A protein surface that puts aromatic rings next to a cluster of basic and polar side chains asks two things of a binder at once. The rings want flat, greasy partners that shed water easily, while the polar cluster wants charge and hydrogen bonds placed where they can be answered. A binder that serves only one half risks leaving the other unsatisfied.

That is the problem posed by this target, a DUF1801 domain-containing protein from Pseudomonadota. The binder is a helical miniprotein of 64 residues. Every structure and every outcome described here is computed, not measured, so each effect on binding is a prediction.

Target sequence: MPKKTVDDYIASLSSDQAAMVTALRALVRQHAPGAEEAVKWSQPTYSLRGPICYIKAHKAHINFGFWWGARLDDPSGLLEGTGEKMRHVRLQAGDPLDTDALGALVQQAVTLNQSLGDPTKIKA

Starting binder sequence: PSRRTQRRVLRLLRRLARLARRIEDPDGKRYVRRQLRKYLKLGGRADEEDVRDFVAFARAFVPR

Folding the sequences together gives this model.
Amino acid sequence: MPKKTVDDYIASLSSDQAAMVTALRALVRQHAPGAEEAVKWSQPTYSLRGPICYIKAHKAHINFGFWWGARLDDPSGLLEGTGEKMRHVRLQAGDPLDTDALGALVQQAVTLNQSLGDPTKIKA
Amino acid sequence: PSRRTQRRVLRLLRRLARLARRIEDPDGKRYVRRQLRKYLKLGGRADEEDVRDFVAFARAFVPR
């Protein structure tokens, strides 16, 4: 049985959520071109020396999450969360994306995985 | 999987349940609990490496 792909995941969404997840997918591919894309634990997940970020559509919003989130410089104040490491950006389908700010978060996250290593194996 | 492997997996699932209780972010808690329910349907037959990796993932949501 073939494994679920990010295309399959997007195909299961409403049209407005599919559009936003597609835009976030493109943004991740732009700023993390070496990252491996997979559906892990029912969500698109991007990895390069451990997980970098994920995209998750909920009923009324979309979360764009970062494993090294607590270490990201976030001058636009987009990140939410109380975990030791995990932070996410909460997005509504149909909202404009701040692609410059989001791209900067992705680029920092890639750099952190490459310099600090796999966030699931290293203490904060 | 062997009986020894199944016991390790069940121990990991108990650990995951304890971590889930500590997550404060509602989206993260709901998400981790949903994945835990999927694993519990499999019990000790859940893939050990996948469960172990997900436990490590779930720790990212737990506060200091």

In the starting model, the binder uses its second and third helices and its C-terminal tail. On helix 2, the binder's Asp27 forms a salt bridge with the target's Arg90, hydrogen-bonds to His61 and Asn63, and rests against His58. On helix 3, the binder's Phe54 and Phe57 lie against the target's Trp41, and Phe57 also reaches Trp67. Near the end of the chain, the backbones of Ala60 and Val62 pair with the target backbone at Glu84, Lys85 and Met86.

Problem: The first variant carries the mutation Val55Leu. Val55 sits on helix 3, between residues that face the target, but makes no steady contact of its own. Compared with the starting design, does the Val55Leu version improve binding to the target?

Solution: Yes, predicted binding improves, and by a large margin, so Leu55 is carried forward. Leu55 makes no steady contact with the target either, and the binder's Tyr31 loses a hydrogen bond to Gln43. The contacts don't explain the gain. Leucine's extra bulk may help the binder's own packing, but that is only an inference.

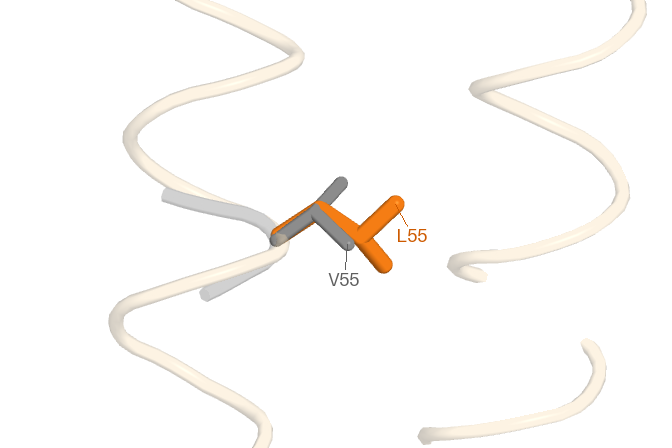
Val55Leu in close-up, with the old side chain in gray and the new one in orange; no target residue, which would be blue, is close enough to be drawn. Each close-up shows one of several predicted models, with close polar atoms joined by dashes; a bond that most other predictions lack is treated as absent in the text.

Problem: The next variant makes the mutation Gln35Glu. Gln35, on helix 2, lies against the target's Trp41. Glutamate is nearly the same size but carries a negative charge. How does Gln35Glu look for binding?

Solution: Poor; predicted binding deteriorates badly, and Gln35 stays. Glu35 still lies against Trp41 and even gains a hydrogen bond to Ser42. Elsewhere, though, the binder loses Glu24's hydrogen bond to Thr82, Asp27's contact with His58 and Asp50's hydrogen bond to Trp41. A likely reason is that a full charge is costly to hold against an aromatic ring.

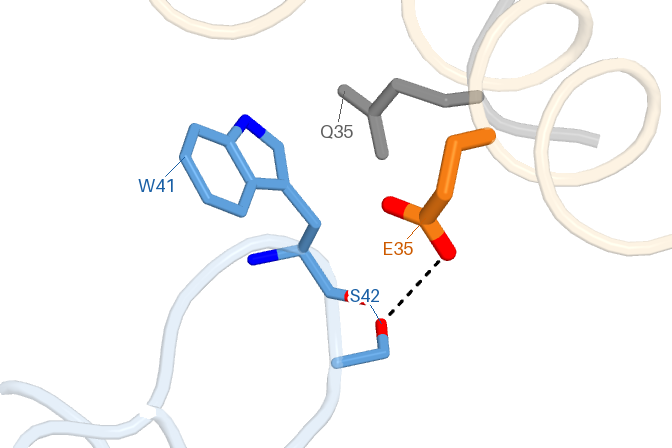
Gln35Glu in close-up, beside the target's Trp41 and Ser42.

Problem: Two mutations on helix 3 now come together, Phe54Trp and Ala56Glu. Phe54 lies against the target's Trp41, and Ala56 only grazes Thr120. If we swap in this variant, does the binder hold onto the target any differently?

Solution: Yes, it is predicted to lose much of its hold, so neither mutation is kept. Trp54 still meets Trp41, and Glu56 touches Thr120 as lightly as alanine did. Around them, Tyr31 trades its contact with Gln43 for one with Lys56, and Gln35 comes away from Trp41. Both new side chains are bulkier than the old ones, which may be what disturbs the fit, but the pair can't be separated here.

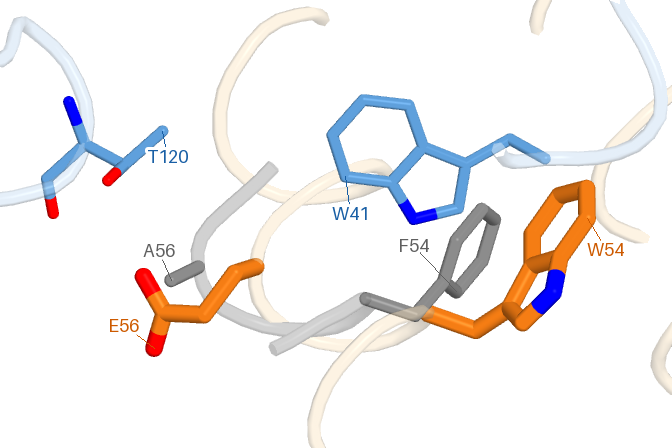
Phe54Trp and Ala56Glu in close-up, beside the target's Trp41 and Thr120.

Problem: This variant has a single mutation, Phe54Leu. It replaces the ring that lies against the target's Trp41 with a smaller, branched side chain that is still greasy. What does Phe54Leu do to affinity for the target?

Solution: It lowers it a great deal, according to the prediction, and Phe54 remains. The model no longer places the binder with any confidence, so there are no new contacts worth reading. The likeliest reason is the loss of the aromatic ring, since leucine keeps the greasiness but not the flat face.

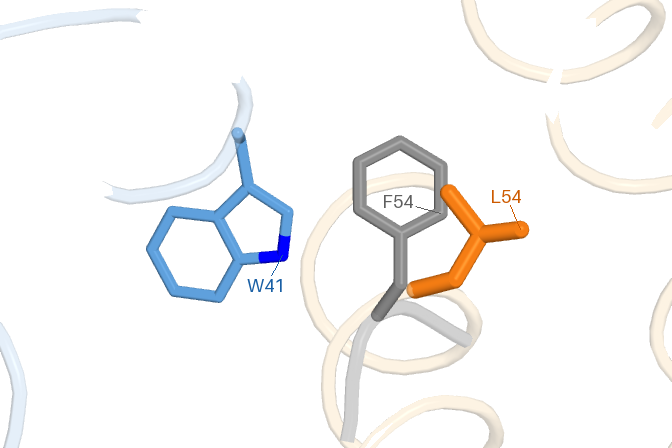
Phe54Leu in close-up, beside the target's Trp41.

Problem: Attention turns to helix 2 with the mutation Tyr31Val. Tyr31 lies against the target's Trp41 and Gln43, and its side chain hydrogen-bonds to the backbone of Trp41. Valine is much smaller and can't form that bond. Set against the best design so far, does the Tyr31Val version bind the target better?

Solution: Yes, binding is predicted to improve, and Val31 joins Leu55 in the best design so far. Val31 itself has only light contact with Gln43, Lys56 and His58, and Tyr39 loses a hydrogen bond to Trp41. In return, Phe57 now reaches Tyr54 and Met86, and Ala56 settles against Thr120. The smaller side chain may allow this closer fit on helix 3.

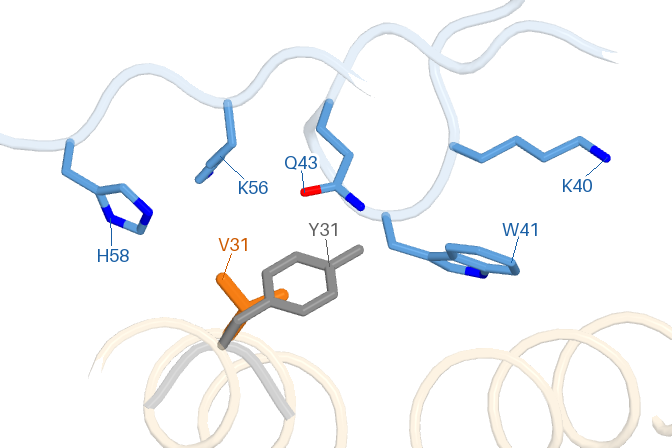
Tyr31Val in close-up, beside the target's Lys40, Trp41, Gln43, Lys56 and His58.

Problem: The next variant combines Gln6Arg and Lys38Pro. Gln6, on helix 1, has no steady contact with the target. Lys38, on helix 2, hydrogen-bonds to Ser42. How does the pair look for binding?

Solution: Poor; predicted binding declines, and both mutations are dropped. Arg6 makes no steady contact, and Pro38 loses the bond to Ser42. Gln35 picks up a bond to that same serine, but Asp50 and Asp53 both lose contacts with Trp41. Proline tends to break or bend a helix, which makes Lys38Pro the natural suspect, though this variant doesn't isolate it.

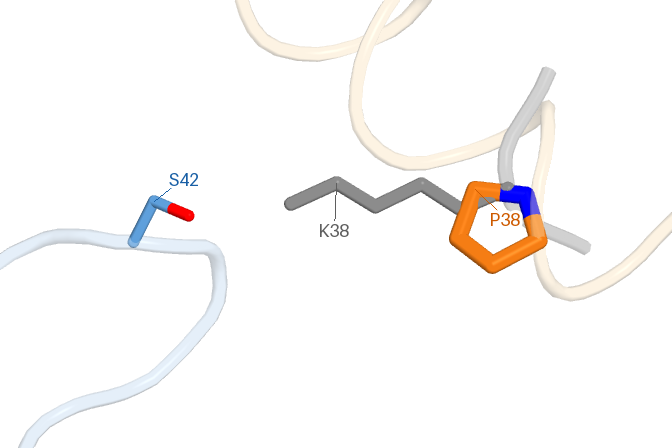
Lys38Pro in close-up, beside the target's Ser42.

Problem: Here Tyr39Leu and Phe61Val arrive together. Tyr39, on helix 2, has slight contact with the target's Trp41, while Phe61, near the end of helix 3, lies against Met86. Does the binder hold the target any differently with both in place?

Solution: Yes, it is expected to lose some hold, so Tyr39 and Phe61 are kept. Leu39 has no steady contact, while Val61 still meets Met86. Asp53 gains a salt bridge with Lys40, and Lys38 loses its hydrogen bond to Ser42. Valine offers Met86 less surface than phenylalanine, which may contribute, but the two mutations can't be told apart.

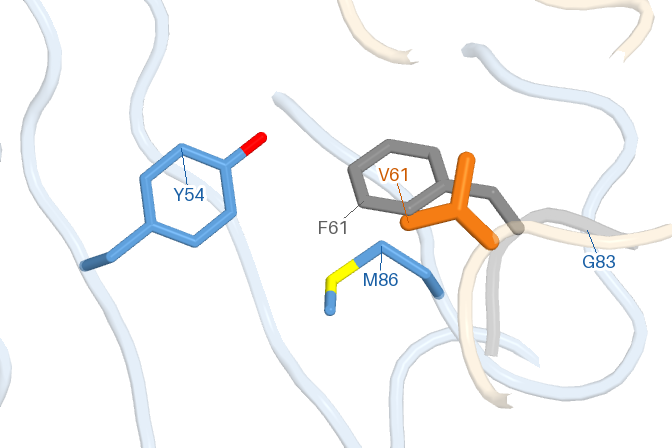
Phe61Val in close-up, beside the target's Tyr54, Gly83 and Met86.

Problem: Phe54Leu returns, this time in a binder that already carries Leu55 and Val31. Phe54 still lies against the target's Trp41. What does the mutation do to affinity in this new setting?

Solution: It lowers it, by the model's reckoning, and Phe54 stays. This time the binder is placed clearly, with Leu54 against Trp41. Asp53 gains a salt bridge with Lys40, while Lys38 loses its bond to Ser42 and Asp50 its bond to Trp41. The result again fits the idea that Trp41 favors an aromatic partner here.

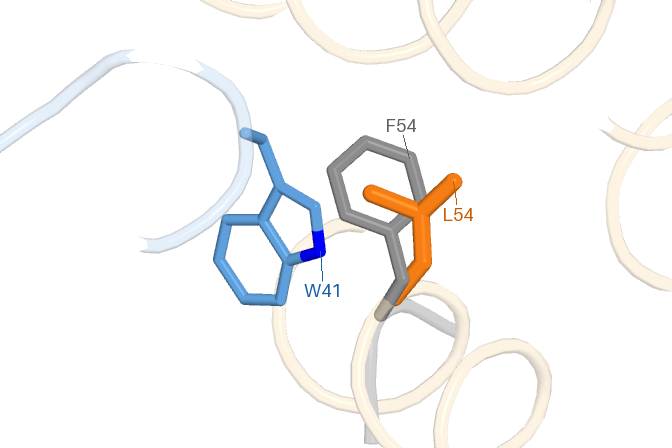
Phe54Leu in close-up in the updated binder, beside the target's Trp41.

Problem: Now Phe54Leu is paired with Gln35Asn. Both original side chains lie against the target's Trp41, and asparagine is simply a shorter version of glutamine. Does this variant improve on the best design so far?

Solution: No, binding is predicted to decline, and neither mutation is adopted. Asn35 and Leu54 both still touch Trp41, and the changes elsewhere are the same as with Phe54Leu alone. The loss of the ring at position 54 could account for the decline, so the variant says little about asparagine itself.

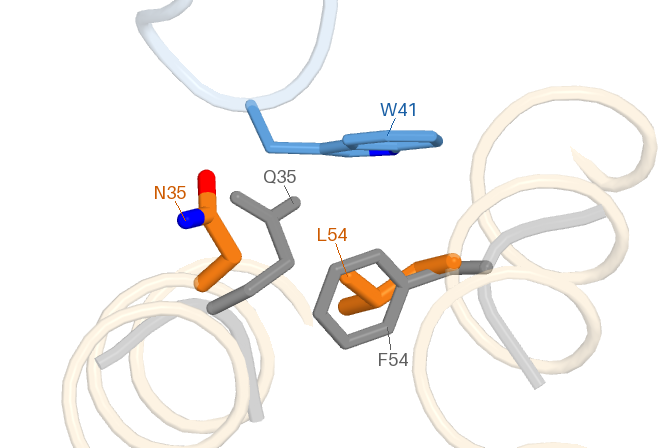
Gln35Asn and Phe54Leu in close-up, beside the target's Trp41.

Problem: Position 35 is tested alone with Gln35Tyr. Glutamine lies against the target's Trp41; tyrosine brings a ring and a hydroxyl group, with no charge. How does it look for binding?

Solution: Unremarkable, with predicted binding about the same, so Gln35 is retained. Tyr35 lies against Trp41 and hydrogen-bonds to Ser42, both to its side chain and to its backbone. Tyr39 also gains a bond to Trp41, while Lys38 loses its own to Ser42. The new polar contacts may partly replace old ones rather than add to them.

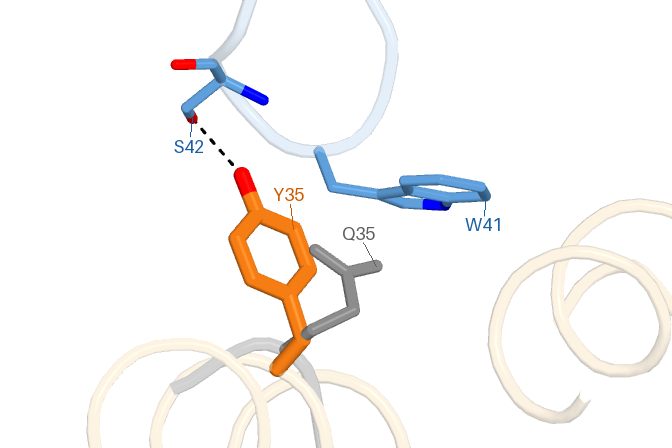
Gln35Tyr in close-up, beside the target's Trp41 and Ser42.

Problem: The next variant joins Asp27Tyr with Phe57Ile. Asp27 has the salt bridge to the target's Arg90, the hydrogen bonds to His61 and Asn63, and the contact with His58. Phe57 touches Trp41, Tyr54, Trp67 and Met86. Does swapping both change the binder's hold?

Solution: Yes, the predicted hold weakens greatly, and both original residues stay. The model can't settle on a placement, so there are no dependable new contacts. Tyrosine has no negative charge to offer Arg90, and isoleucine has no ring to offer the aromatic residues. Either loss could matter, and the variant doesn't show which matters more.

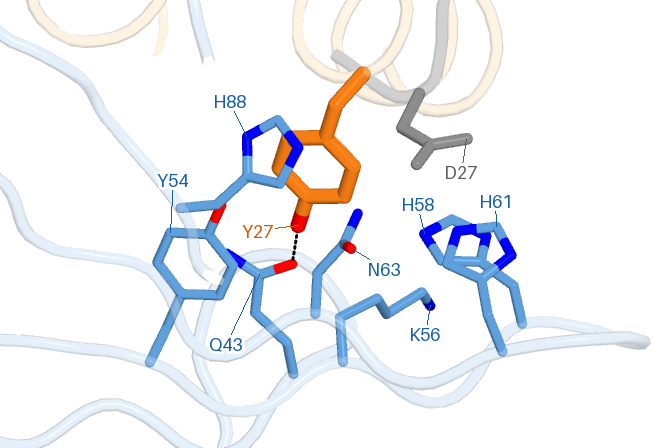
Asp27Tyr in close-up, beside the target's Gln43, Tyr54, Lys56, His58, His61, Asn63 and His88.

Problem: Tyr39Arg changes a helix 2 residue that has only slight contact with the target's Trp41. It swaps a ring for a long, positively charged side chain. What does it do to affinity?

Solution: It leaves it about unchanged, as predicted, and Tyr39 is kept. Arg39 touches Trp41 just as lightly. Gln35 gains hydrogen bonds to Ser42 and to the backbone of Trp41, but Asp50 loses its bond to Trp41, and Phe57 loses contact with Tyr54 and Met86. These gains and losses may roughly cancel.

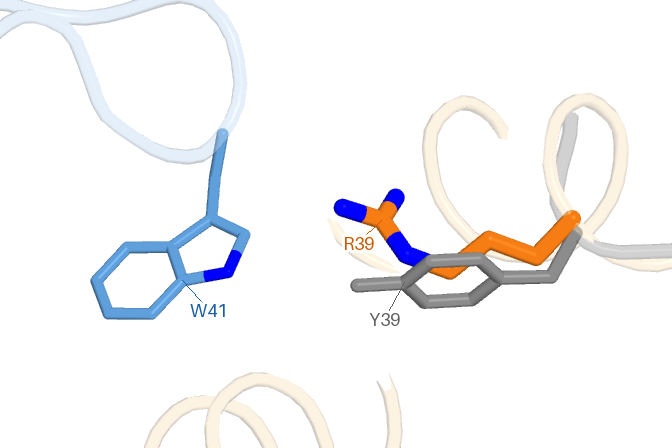
Tyr39Arg in close-up, beside the target's Trp41.

Problem: Arg52Ile replaces a charged residue on helix 3 with a greasy one. Arg52 has only a faint contact with the target's Ile122. Is this version better than the best design so far?

Solution: No, predicted binding is on a par, and Arg52 stays. Ile52 has no steady contact with the target. The original contact was probably too slight for its loss to matter.

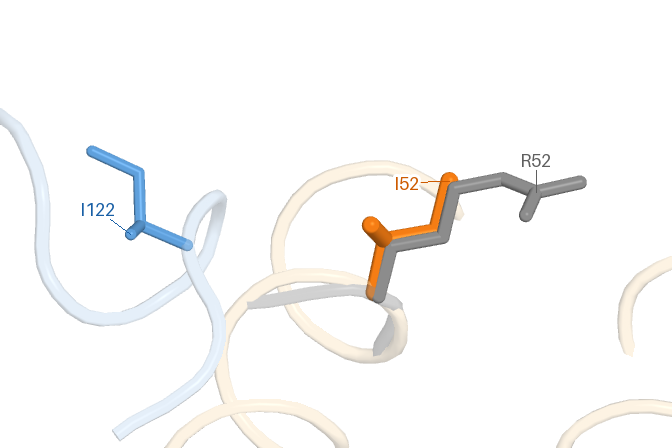
Arg52Ile in close-up, beside the target's Ile122.

Problem: Arg59Ile makes the same kind of swap further along helix 3. Arg59 also just brushes the target's Ile122. How does this one look?

Solution: Unremarkable, with binding predicted to be about the same, so Arg59 is left in place. Ile59 makes no steady contact. As at position 52, there was little interaction to lose.

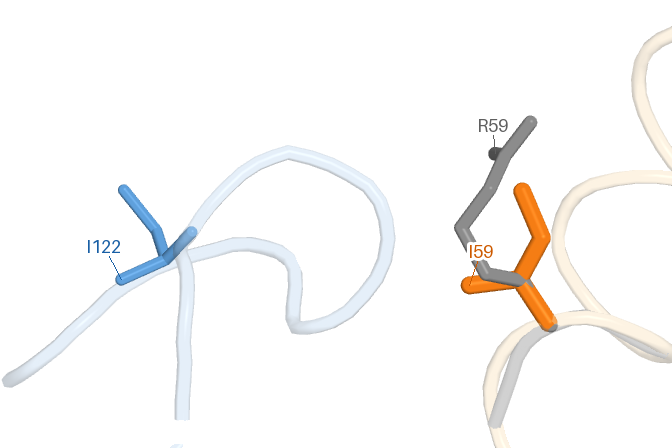
Arg59Ile in close-up, beside the target's Ile122.

Problem: Phe57Gln is a single mutation at the residue that touches the target's Trp41, Tyr54, Trp67 and Met86. Glutamine is long enough to reach out, but it is polar and has no ring. Does the binder hold on any differently?

Solution: Yes, it is predicted to lose hold badly, and Phe57 stays. Gln57 still has plenty of neighbors: Trp41, Pro51, Trp67 and Thr120, with a hydrogen bond from its backbone to Trp67. But Tyr54 and Met86 are no longer among them, and Ala56 loses Thr120. A polar side chain is probably a poor substitute for a ring among so many aromatic neighbors.

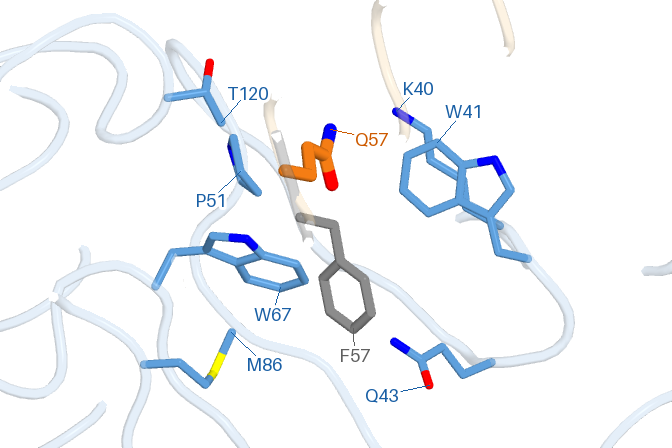
Phe57Gln in close-up, beside the target's Lys40, Trp41, Gln43, Pro51, Trp67, Met86 and Thr120.

Problem: This variant introduces two histidines, Lys38His and Phe61His. Lys38 hydrogen-bonds to the target's Ser42, and Phe61 lies against Met86. What does the pair do to affinity?

Solution: It raises it, the model predicts, and both histidines are carried forward. His38 makes no steady contact, so the bond to Ser42 is gone, while His61 still rests against Met86. The listed contacts don't explain the gain, and nothing here shows which histidine is responsible.

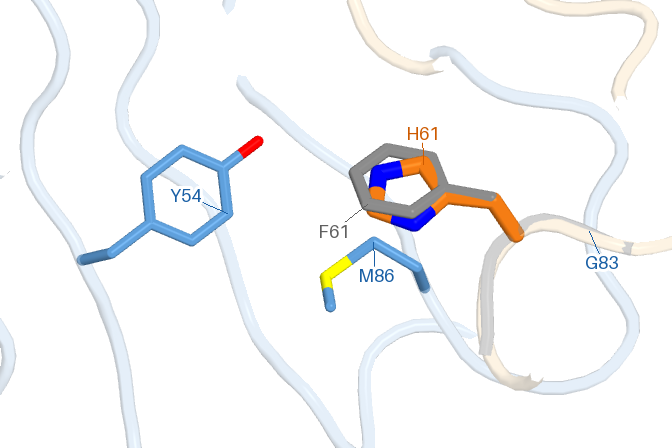
Phe61His in close-up, beside the target's Tyr54, Gly83 and Met86.

The overall best is therefore the starting design with Val55Leu, Tyr31Val, Lys38His and Phe61His, and it is predicted to bind far better than the start.

Final binder sequence: PSRRTQRRVLRLLRRLARLARRIEDPDGKRVVRRQLRHYLKLGGRADEEDVRDFLAFARAHVPR

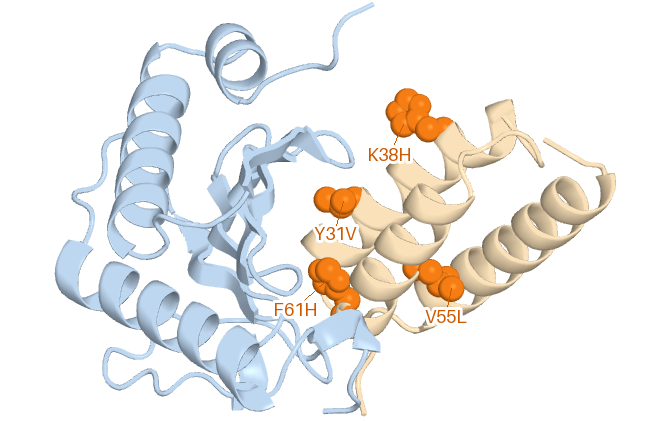
The whole final complex, with the target in pale blue, the binder in pale orange, and the side chains that differ from the start shown as orange spheres.

What does this target want from a binder? Above all, the predictions favor aromatic side chains on helix 3. At position 54, facing Trp41, phenylalanine beats leucine in both backgrounds; tryptophan has been tried only alongside Ala56Glu, so it remains an open question. At position 57, phenylalanine serves Trp41, Tyr54, Trp67 and Met86 together, and polar glutamine does much worse. Isoleucine there has been seen only in company with Asp27Tyr.

On helix 2, the predictions favor keeping the negative charge of Asp27 near Arg90, His61 and Asn63, although its only replacement came paired with Phe57Ile. Position 35, against Trp41, accepts neutral glutamine or tyrosine but not negatively charged glutamate. Position 31 favors small valine over tyrosine, a reminder that more contacts at one residue don't guarantee a better interface.

Some useful positions work less visibly. Leucine at 55 helps without touching the target. Histidines at 38 and 61 help as a pair, while proline at 38 and valine at 61 appear only in weaker combinations. Positions 39, 52 and 59 tolerate the single changes tried, so they offer some freedom. The backbone pairing of Ala60 and Val62 with Glu84, Lys85 and Met86 is present from start to finish and seems sensible to preserve, though no mutation tests it directly.

The things to avoid are losing the ring at 54, putting a polar side chain at 57, and placing a negative charge at 35.